# Side-chain choices in a minibinder for a GNAT-family acetyltransferase

The starting design is a 73-residue minibinder that lays two helices against its target, a putative GNAT-family acetyltransferase from Rhodospirillales. Every structure and binding outcome described here is computed rather than measured.

Target sequence: MNSASTLPFLSHRPLADGDIPTICGFPRSAEELYFLFPRAVWPLTADQVRATLGTRRDPTVVTLSENGRDRVVGYANYATFEDGRTASIGNVSVDPALRRRGIAEYLVRTMIGRAFDHHRLPELTLYCFNTNTPALLLYAKLGLTPIALETRVTPWGEPIALFKLRMDRASWHSVSRIAA

Starting binder: GKLTKKEQKGLEIFKKGLRPEIQKFKDYRAAGDEDAAQEQKNQVKGLVEIFVKHFRKSKSAMAQLRELEKQVD

Predicted structure:
């Protein structure tokens, strides 16, 4: 099923405490947890998610409407927020049973749009591991470009690269028309 | 060259990650799945462009990435 068929059924709203157990189920392994919540300890618990909320801005869920019910299918926040200057999108995660570009794209577009159109920031950033190739391609399509590359060692001892990607407000306005 | 030690290490990690994506293209072409092969070729080229934008001031880094890219031509 392509991403266009789910868009009419997607919505977004602020995180509610009752959403947190569902979000904790998105990582399927310690390895996935590292890529989504790198400071967390497997398994992801509600207390660990709640602990981050004091330092994160605009925690947001994406819901999918099915049979008159809303299912939480995506989550993100701003990991950093410097009013008037920049924000960094973090903890981008999607229900693993529904990992299609349509949900992730909707979520990321929501966070980008709020940063530029509501918060009026001149730029925003995010980080993405090199092994997450679908996400890298999505971010590039949306107008994000790499500005830094860092190497890290995973908790299991493997070298990995982390891109820092950036976008400015002018780029957002020129790209917003291609979402159809 | 013009890369820091960290940047050179990152380039090598990225090249290592790109090779399986190139192999998927080769597998699709060998199977005669031209639509999947073309889609995979586009993905590889898109990934190379992301990395080339980061290293655009290093002709050596760009040449190494372009050499891998040629494998999907």
């Amino acid at each position: 099923m392509n991403s266009a068929s789910t868009l009419p059924f997607l919505s977004h709203r602020p995180l509610a405490d009752g959403d947190i157990p569902t979000i904790c189920g998105f990582p399927r392994s310690a390895e996935e947890l590292y890529f989504l919540f790198p400071r967390a300890v497997w398994p992801l618990t509600a207390d660990q998610v709640r602990a981050t909320l004091g330092t994160r801005r605009d925690p947001t869920v994406v819901t999918l409407s099915e049979n008159g019910r809303d299912r939480v299918v995506g989550y993100a926040n701003y990991a950093t927020f410097e009013d008037g200057r920049t924000a960094s999108i973090g903890n981008v995660s999607v229900d693993p049973a529904l990992r299609r570009r349509g949900i992730a794209e909707y979520l990321v577009r929501t966070m980008i749009g709020r940063a530029f159109d509501h918060h009026r920031l001149p730029e925003l950033t995010l980080y993405c591991f090199n092994t997450n190739t679908p996400a890298l391609l999505l971010y590039a399509k949306l107008g994000l470009t790499p500005i830094a590359l860092e190497t890290r060692v995973t908790p299991w001892g493997e070298p990995i690269a982390l891109f820092k990607l950036r976008m400015d407000r002018a780029s957002w306005h020129s790209v917003s028309r291609i979402a159809a | 060259g013009k890369l820091t030690k960290k940047e050179q290490k990152g380039l090598e990690i990225f090249k290592k990650g790109l090779r399986p994506e190139i192999q998927k293209f080769k597998d699709y072409r060998a199977a005669g799945d031209e639509d999947a092969a073309q889609e995979q070729k586009n993905q590889v080229k898109g990934l190379v462009e992301i990395f080339v934008k980061h290293f655009r001031k290093s002709k050596s880094a760009m040449a190494q990435l372009r050499e891998l890219e040629k494998q999907v031509d």

On binder helix 1, Ile13 rests on the target's strand residues Thr151, Pro159, Ile160 and Ala161, while Phe14 meets target Asn130 and Phe163. On helix 2, Gln43, Leu47 and Ile50 follow a target helix bearing Thr133, Leu136, Leu137 and Ala140. Further along, binder Phe51, His54 and Phe55 reach the strands around target Pro146, Ala148, Leu149 and Phe163.

Each variant is made from, and compared with, the working design, meaning the best design so far.

## The flanks of helix 1

What does Pro20→Lys do in binder helix 1? It is predicted to stabilize the complex greatly. Neither residue has a steady contact with the target, but the binder shifts: its Phe14 gains target Leu149 and Ala161, its Gln43 gains Thr133, and its Phe51 leaves Leu149. Proline lacks the backbone hydrogen that a helix uses for bonding, so removing it probably lets helix 1 take a better-fitting shape. Lys20 enters the working design.

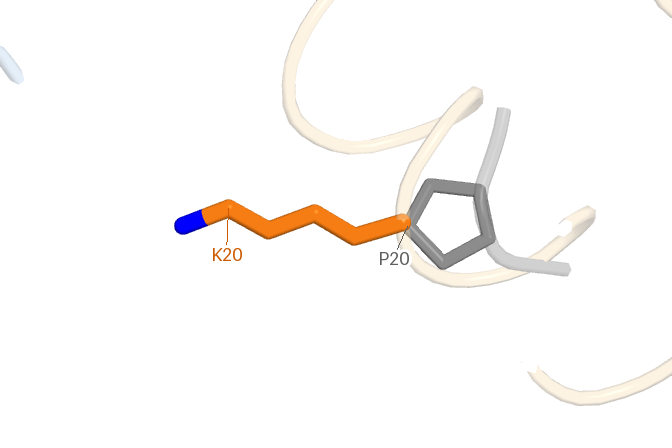
Pro20→Lys, with the old side chain gray and the new one orange; target residues, blue in close-ups, are too distant to appear here. Dashes in these pictures mark polar contacts in a single prediction; a bond that most other predictions lack is treated as absent in the text.

How does Lys6→Ala fare, near the start of the same helix? It scores below the working design. Both side chains only graze target Thr151, yet binder Phe14 loses its packing on Asn130, Leu149 and Ala161, while binder Phe51 picks up Leu136. The cost may therefore be indirect, arising from how helix 1 sits. Lys6 stays.

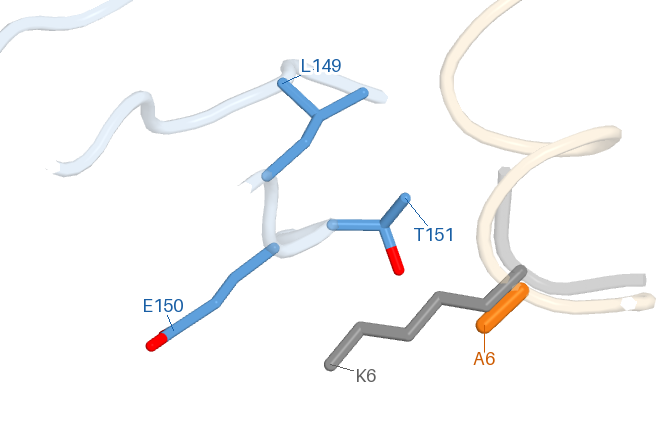
Lys6→Ala beside target Leu149, Glu150 and Thr151.

## Helix 2 and the margins of the interface

What follows from Leu47→Thr in binder helix 2? Computed binding goes down sharply. Leucine lies against target Thr133 and Leu136, whereas threonine only skims Thr133 and Leu137. Binder Phe14 also loses Leu149 and Ala161, although binder Phe55 gains Leu149. The shorter, more polar threonine seems unable to fill the space against the target helix, and Leu47 is retained.

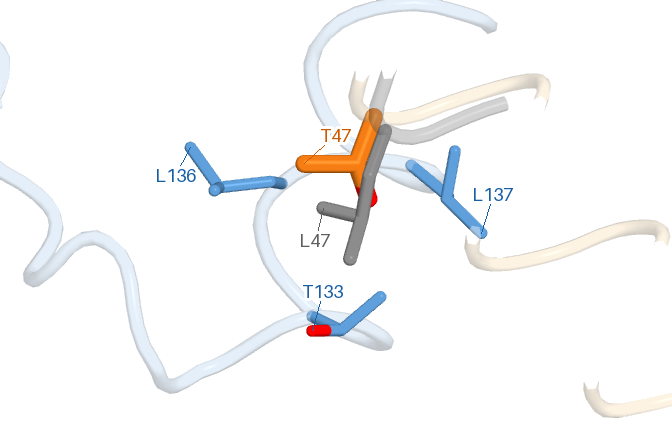
Leu47→Thr with target Thr133, Leu136 and Leu137.

Does Gln23→Asn in binder helix 1 make a difference? It is predicted to be harmless, with no real gain either. Neither amide keeps a contact with the target, which probably explains why shortening the side chain by one carbon matters so little. The working design keeps Gln23.

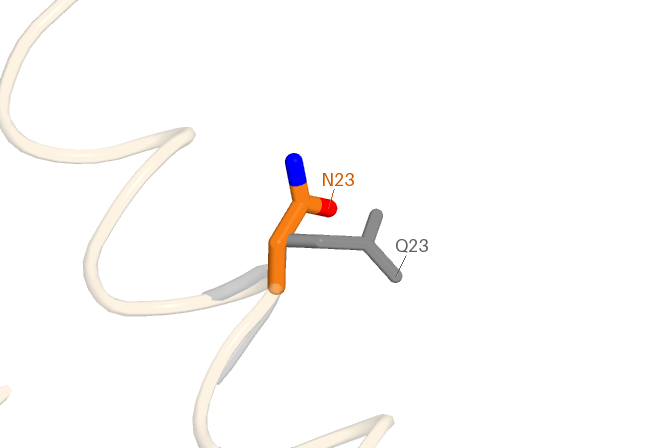
Gln23→Asn, with no target residue near enough to be drawn.

What happens when Gly46→Glu gives binder helix 2 an extra side chain? The replacement is predicted to be harmful. Glutamate, like glycine, makes only glancing contact with target Leu137, and binder Gln43 comes away from Thr133. A carboxylate is a poor partner for leucine, and the added bulk may disturb the neighbouring helical turn. Gly46 remains.

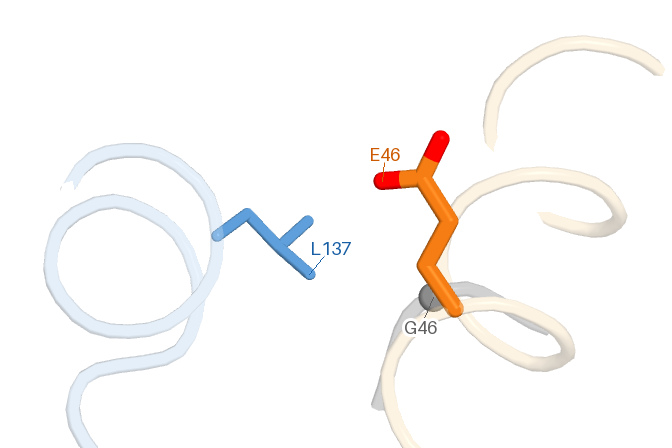
Gly46→Glu next to target Leu137.

How does the charge reversal Lys9→Glu play out in binder helix 1? It is predicted to be tolerated, scoring about level with the working design. Lysine leans on target Thr151, while glutamate hardly reaches it. Neither that contact nor the positive charge appears essential, but the replacement offers no advantage and is not carried forward.

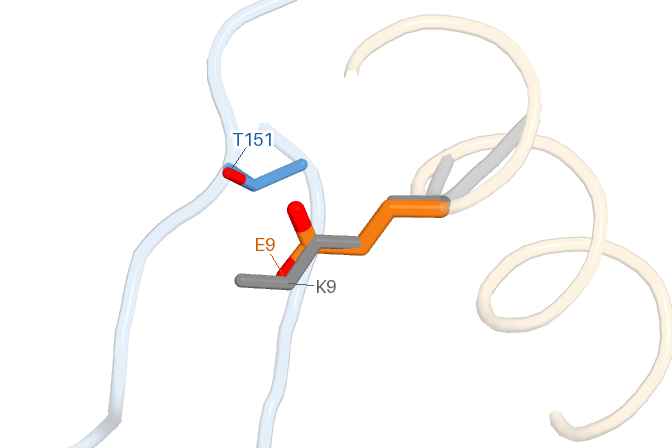
Lys9→Glu near target Thr151.

What comes of Gln43→Ile, which makes this helix 2 position hydrophobic? Computed binding is essentially unchanged. Glutamine touches both Thr133 and Leu137 of the target, and isoleucine keeps only Leu137. Elsewhere, binder Lys53 gains target Pro146. The changes may offset one another, and extra hydrophobicity here brings no evident reward. Isoleucine is not adopted.

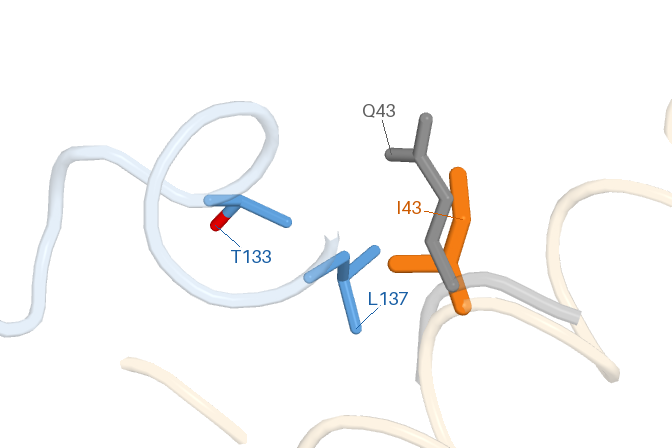
Gln43→Ile with target Thr133 and Leu137.

## The hydrophobic face and its surroundings

What is the effect of Ile13→His, where binder helix 1 meets the target's strands? It is predicted to be severely damaging. Isoleucine nestles among target Thr151, Pro159, Ile160 and Ala161. With histidine, the binder cannot be placed reliably, so its new contacts are unknown. A flat, polar ring is plausibly a poor match for this largely nonpolar patch. Ile13 stays.

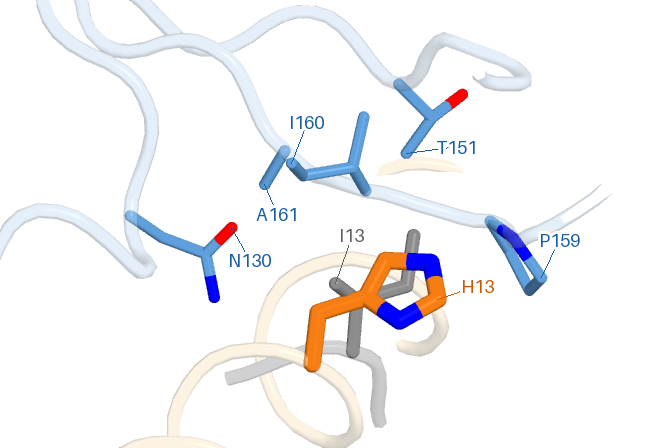
Ile13→His among target Asn130, Thr151, Pro159, Ile160 and Ala161.

How does binder helix 2 respond to the single methyl group added by Gly46→Ala? The variant scores below the working design. Alanine packs against target Leu137, which glycine only brushes, and it usually favors helices too, so the contacts alone do not explain the decline. One possibility is that even a methyl hinders the close approach of binder and target helices. Glycine is kept.

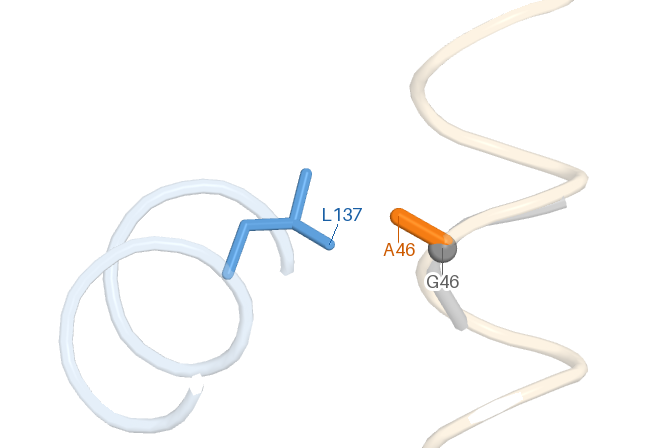
Gly46→Ala facing target Leu137.

What does Ile50→Phe do, one turn further along binder helix 2? It is predicted to destabilize the complex. Isoleucine spans target Leu136, Leu137, Ala140 and Pro146, and phenylalanine keeps all but Leu137. A salt bridge appears between binder Lys20 and target Glu158 without rescuing the variant. The branched aliphatic chain probably follows this surface better than a rigid ring, and Ile50 remains.

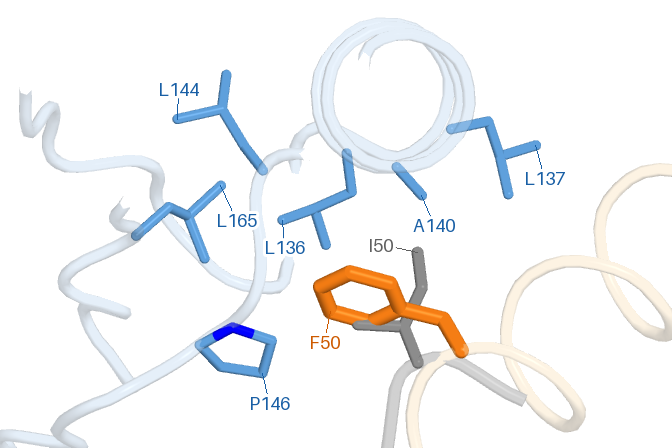
Ile50→Phe with target residues including Leu136, Leu137, Ala140 and Pro146.

Where does Leu47→Met, an exchange of one hydrophobic residue for another, leave the binder? It scores far below the working design. Leucine sits on target Thr133 and Leu136, whereas the methionine variant yields no trustworthy arrangement of the complex. Taken with the threonine result, this suggests that the site needs leucine's particular reach and branching as well as its nonpolar character. Leu47 is kept.

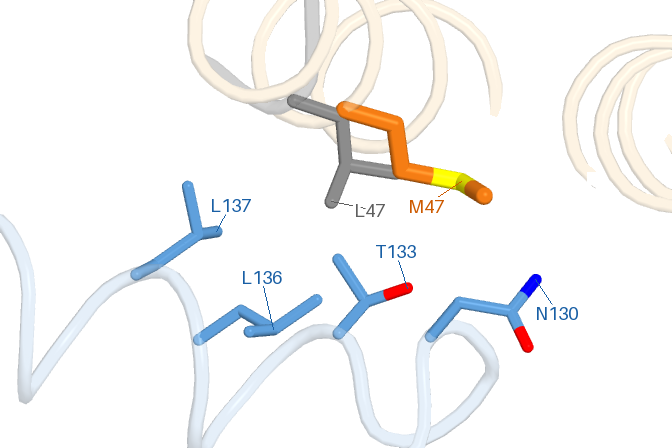
Leu47→Met beside target Asn130, Thr133, Leu136 and Leu137.

What about Lys6→Val, early in binder helix 1? Computed binding goes down. Lysine's faint contact with target Thr151 gives way to an equally faint one between valine and Leu137, which says little about the cause. Since alanine also falls short, lysine's length or charge may contribute in a way the contacts do not show. Lys6 stays in place.

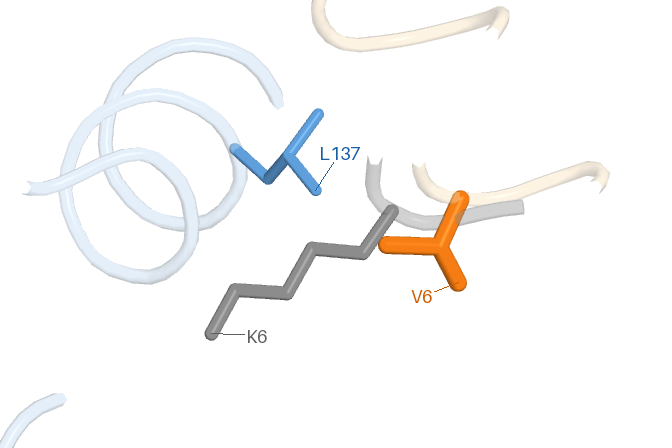
Lys6→Val near target Leu137, with the old binder laid onto the new pose.

## Helix 1 against the target's strands

How does Ile13→Thr affect the binder? It is predicted to be very harmful. Threonine holds on to target Pro159, Ile160 and Ala161 but loses Thr151, and neighbouring binder Phe14 loses Leu149 and Ala161. The salt bridge from binder Lys20 to target Glu158 again appears without compensating. Threonine branches like isoleucine but is smaller and polar, so lost nonpolar bulk is a likely cause. Ile13 is retained.

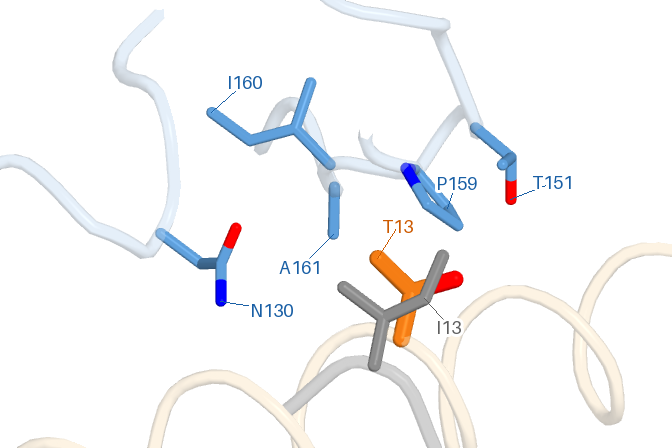
Ile13→Thr with target Asn130, Thr151, Pro159, Ile160 and Ala161.

What does a larger residue do there, in Ile13→Tyr? Computed binding goes down steeply. Isoleucine's fit against target Thr151, Pro159, Ile160 and Ala161 gives way to a complex too uncertain to interpret. With histidine and threonine also faring poorly, the patch appears to prefer a compact, wholly nonpolar side chain. The working design is unchanged.

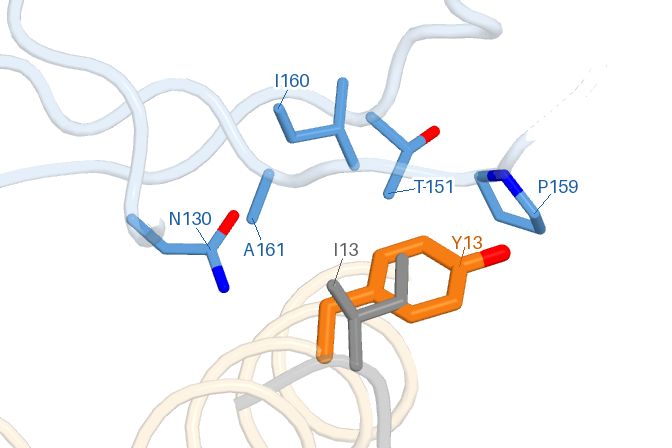
Ile13→Tyr alongside target Asn130, Thr151, Pro159, Ile160 and Ala161.

How does Phe14→Arg turn out at the next binder position? It is predicted to destabilize the complex severely. Phenylalanine contacts target Asn130, Leu149, Ala161 and Phe163, while the arginine variant has no dependable placement on the target. Burying a charged group in this mostly hydrophobic site would probably cost favorable interactions with water and return little. Arginine is set aside.

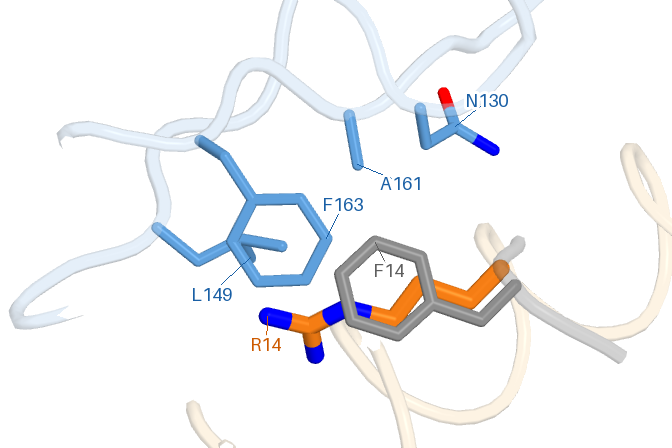
Phe14→Arg among target Asn130, Leu149, Ala161 and Phe163.

## Around the target helix and its adjoining loop

What results from Gly46→Trp in binder helix 2? The replacement is predicted to be highly damaging. Glycine lies just within reach of target Leu137, but with tryptophan the binder's position becomes uncertain. Alanine, glutamate and tryptophan differ widely in chemistry, yet all lose ground and the largest loses most, which points to limited room. Gly46 stays.

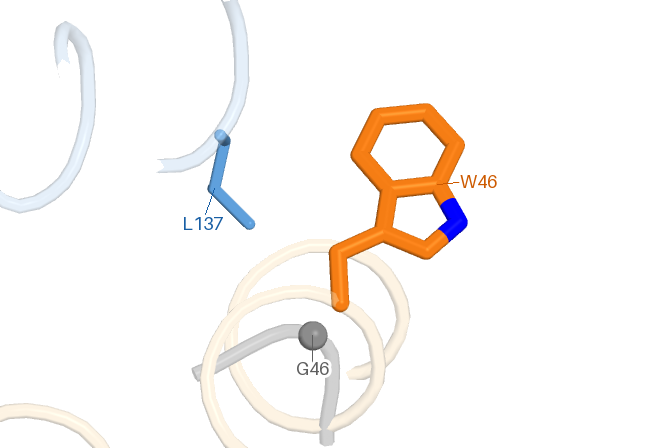
Gly46→Trp beside target Leu137.

Does shortening the binder's amide with Gln43→Asn matter? It is predicted to be advantageous. Asparagine rests on target Thr133 and Leu137 just as glutamine does, so the contacts do not account for the gain. A shorter side chain may fit the gap more comfortably or give up less freedom on binding. Asn43 joins Lys20 in the working design.

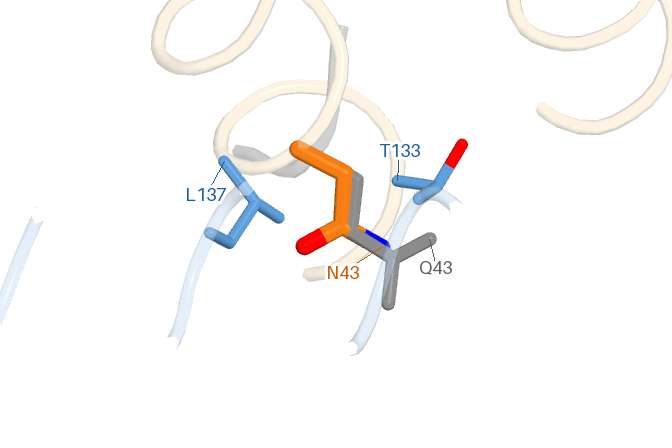
Gln43→Asn with target Thr133 and Leu137.

What happens when Phe14→Leu removes the aromatic ring from this helix 1 position? Computed binding goes up sharply. Leucine keeps target Asn130, Leu149 and Phe163 and lets go of Ala161. Meanwhile, binder Lys9 settles against target Thr151, Lys53 against Thr145, and Phe55 against Leu149. A smaller residue that is still hydrophobic, unlike arginine, may allow both helices to seat more snugly. Leu14 is carried forward.

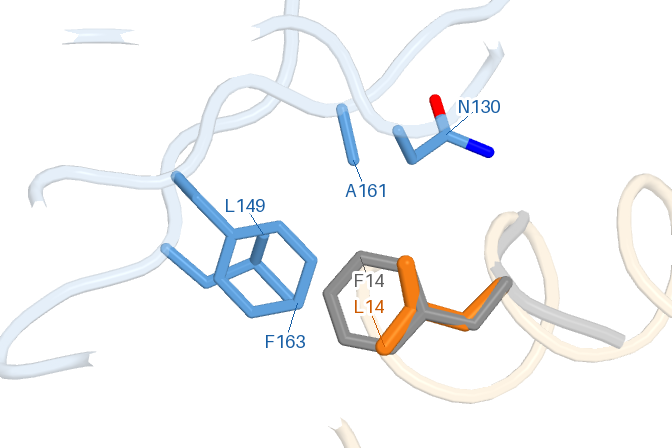
Phe14→Leu among target Asn130, Leu149, Ala161 and Phe163.

## The interface as a whole

The best design overall is Pro20→Lys + Gln43→Asn + Phe14→Leu. It scores far above the starting design, and its interface is predicted with confidence.

Final binder: GKLTKKEQKGLEILKKGLRKEIQKFKDYRAAGDEDAAQEQKNNVKGLVEIFVKHFRKSKSAMAQLRELEKQVD

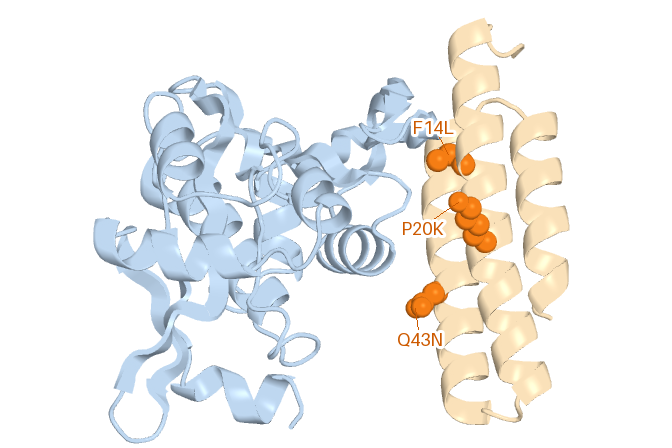
The final complex, with the target pale blue, the binder pale orange and the side chains that differ from the start as orange spheres.

The predictions favor a binder that meets this target with closely fitted aliphatic side chains. On helix 1, Ile13 covers the target's strand patch of Thr151, Pro159, Ile160 and Ala161, and Leu14 fits against Asn130, Leu149 and Phe163. On helix 2, Leu47 and Ile50 carry the contact with the target helix around Leu136. Beside target Leu137, small binder residues are preferred: glycine at position 46 and the short amide of asparagine at position 43.

Binder Phe51, Lys53, His54 and Phe55 extend the modelled interface across the strands, and binder Glu39 forms a salt bridge with target Arg100, although no variant tests these positions. Outside the hydrophobic face, the predictions favor lysine over alanine or valine at binder position 6 and lysine over proline at position 20. Positions 9 and 23 each tolerate the one replacement tried.

The predictions argue against a proline in the middle of helix 1, polar or charged residues at binder positions 13, 14 and 47, and added bulk at position 46. They also caution against treating hydrophobic residues as interchangeable: the rings examined at positions 13, 14 and 50, and methionine at position 47, all score below a branched aliphatic side chain in the same place.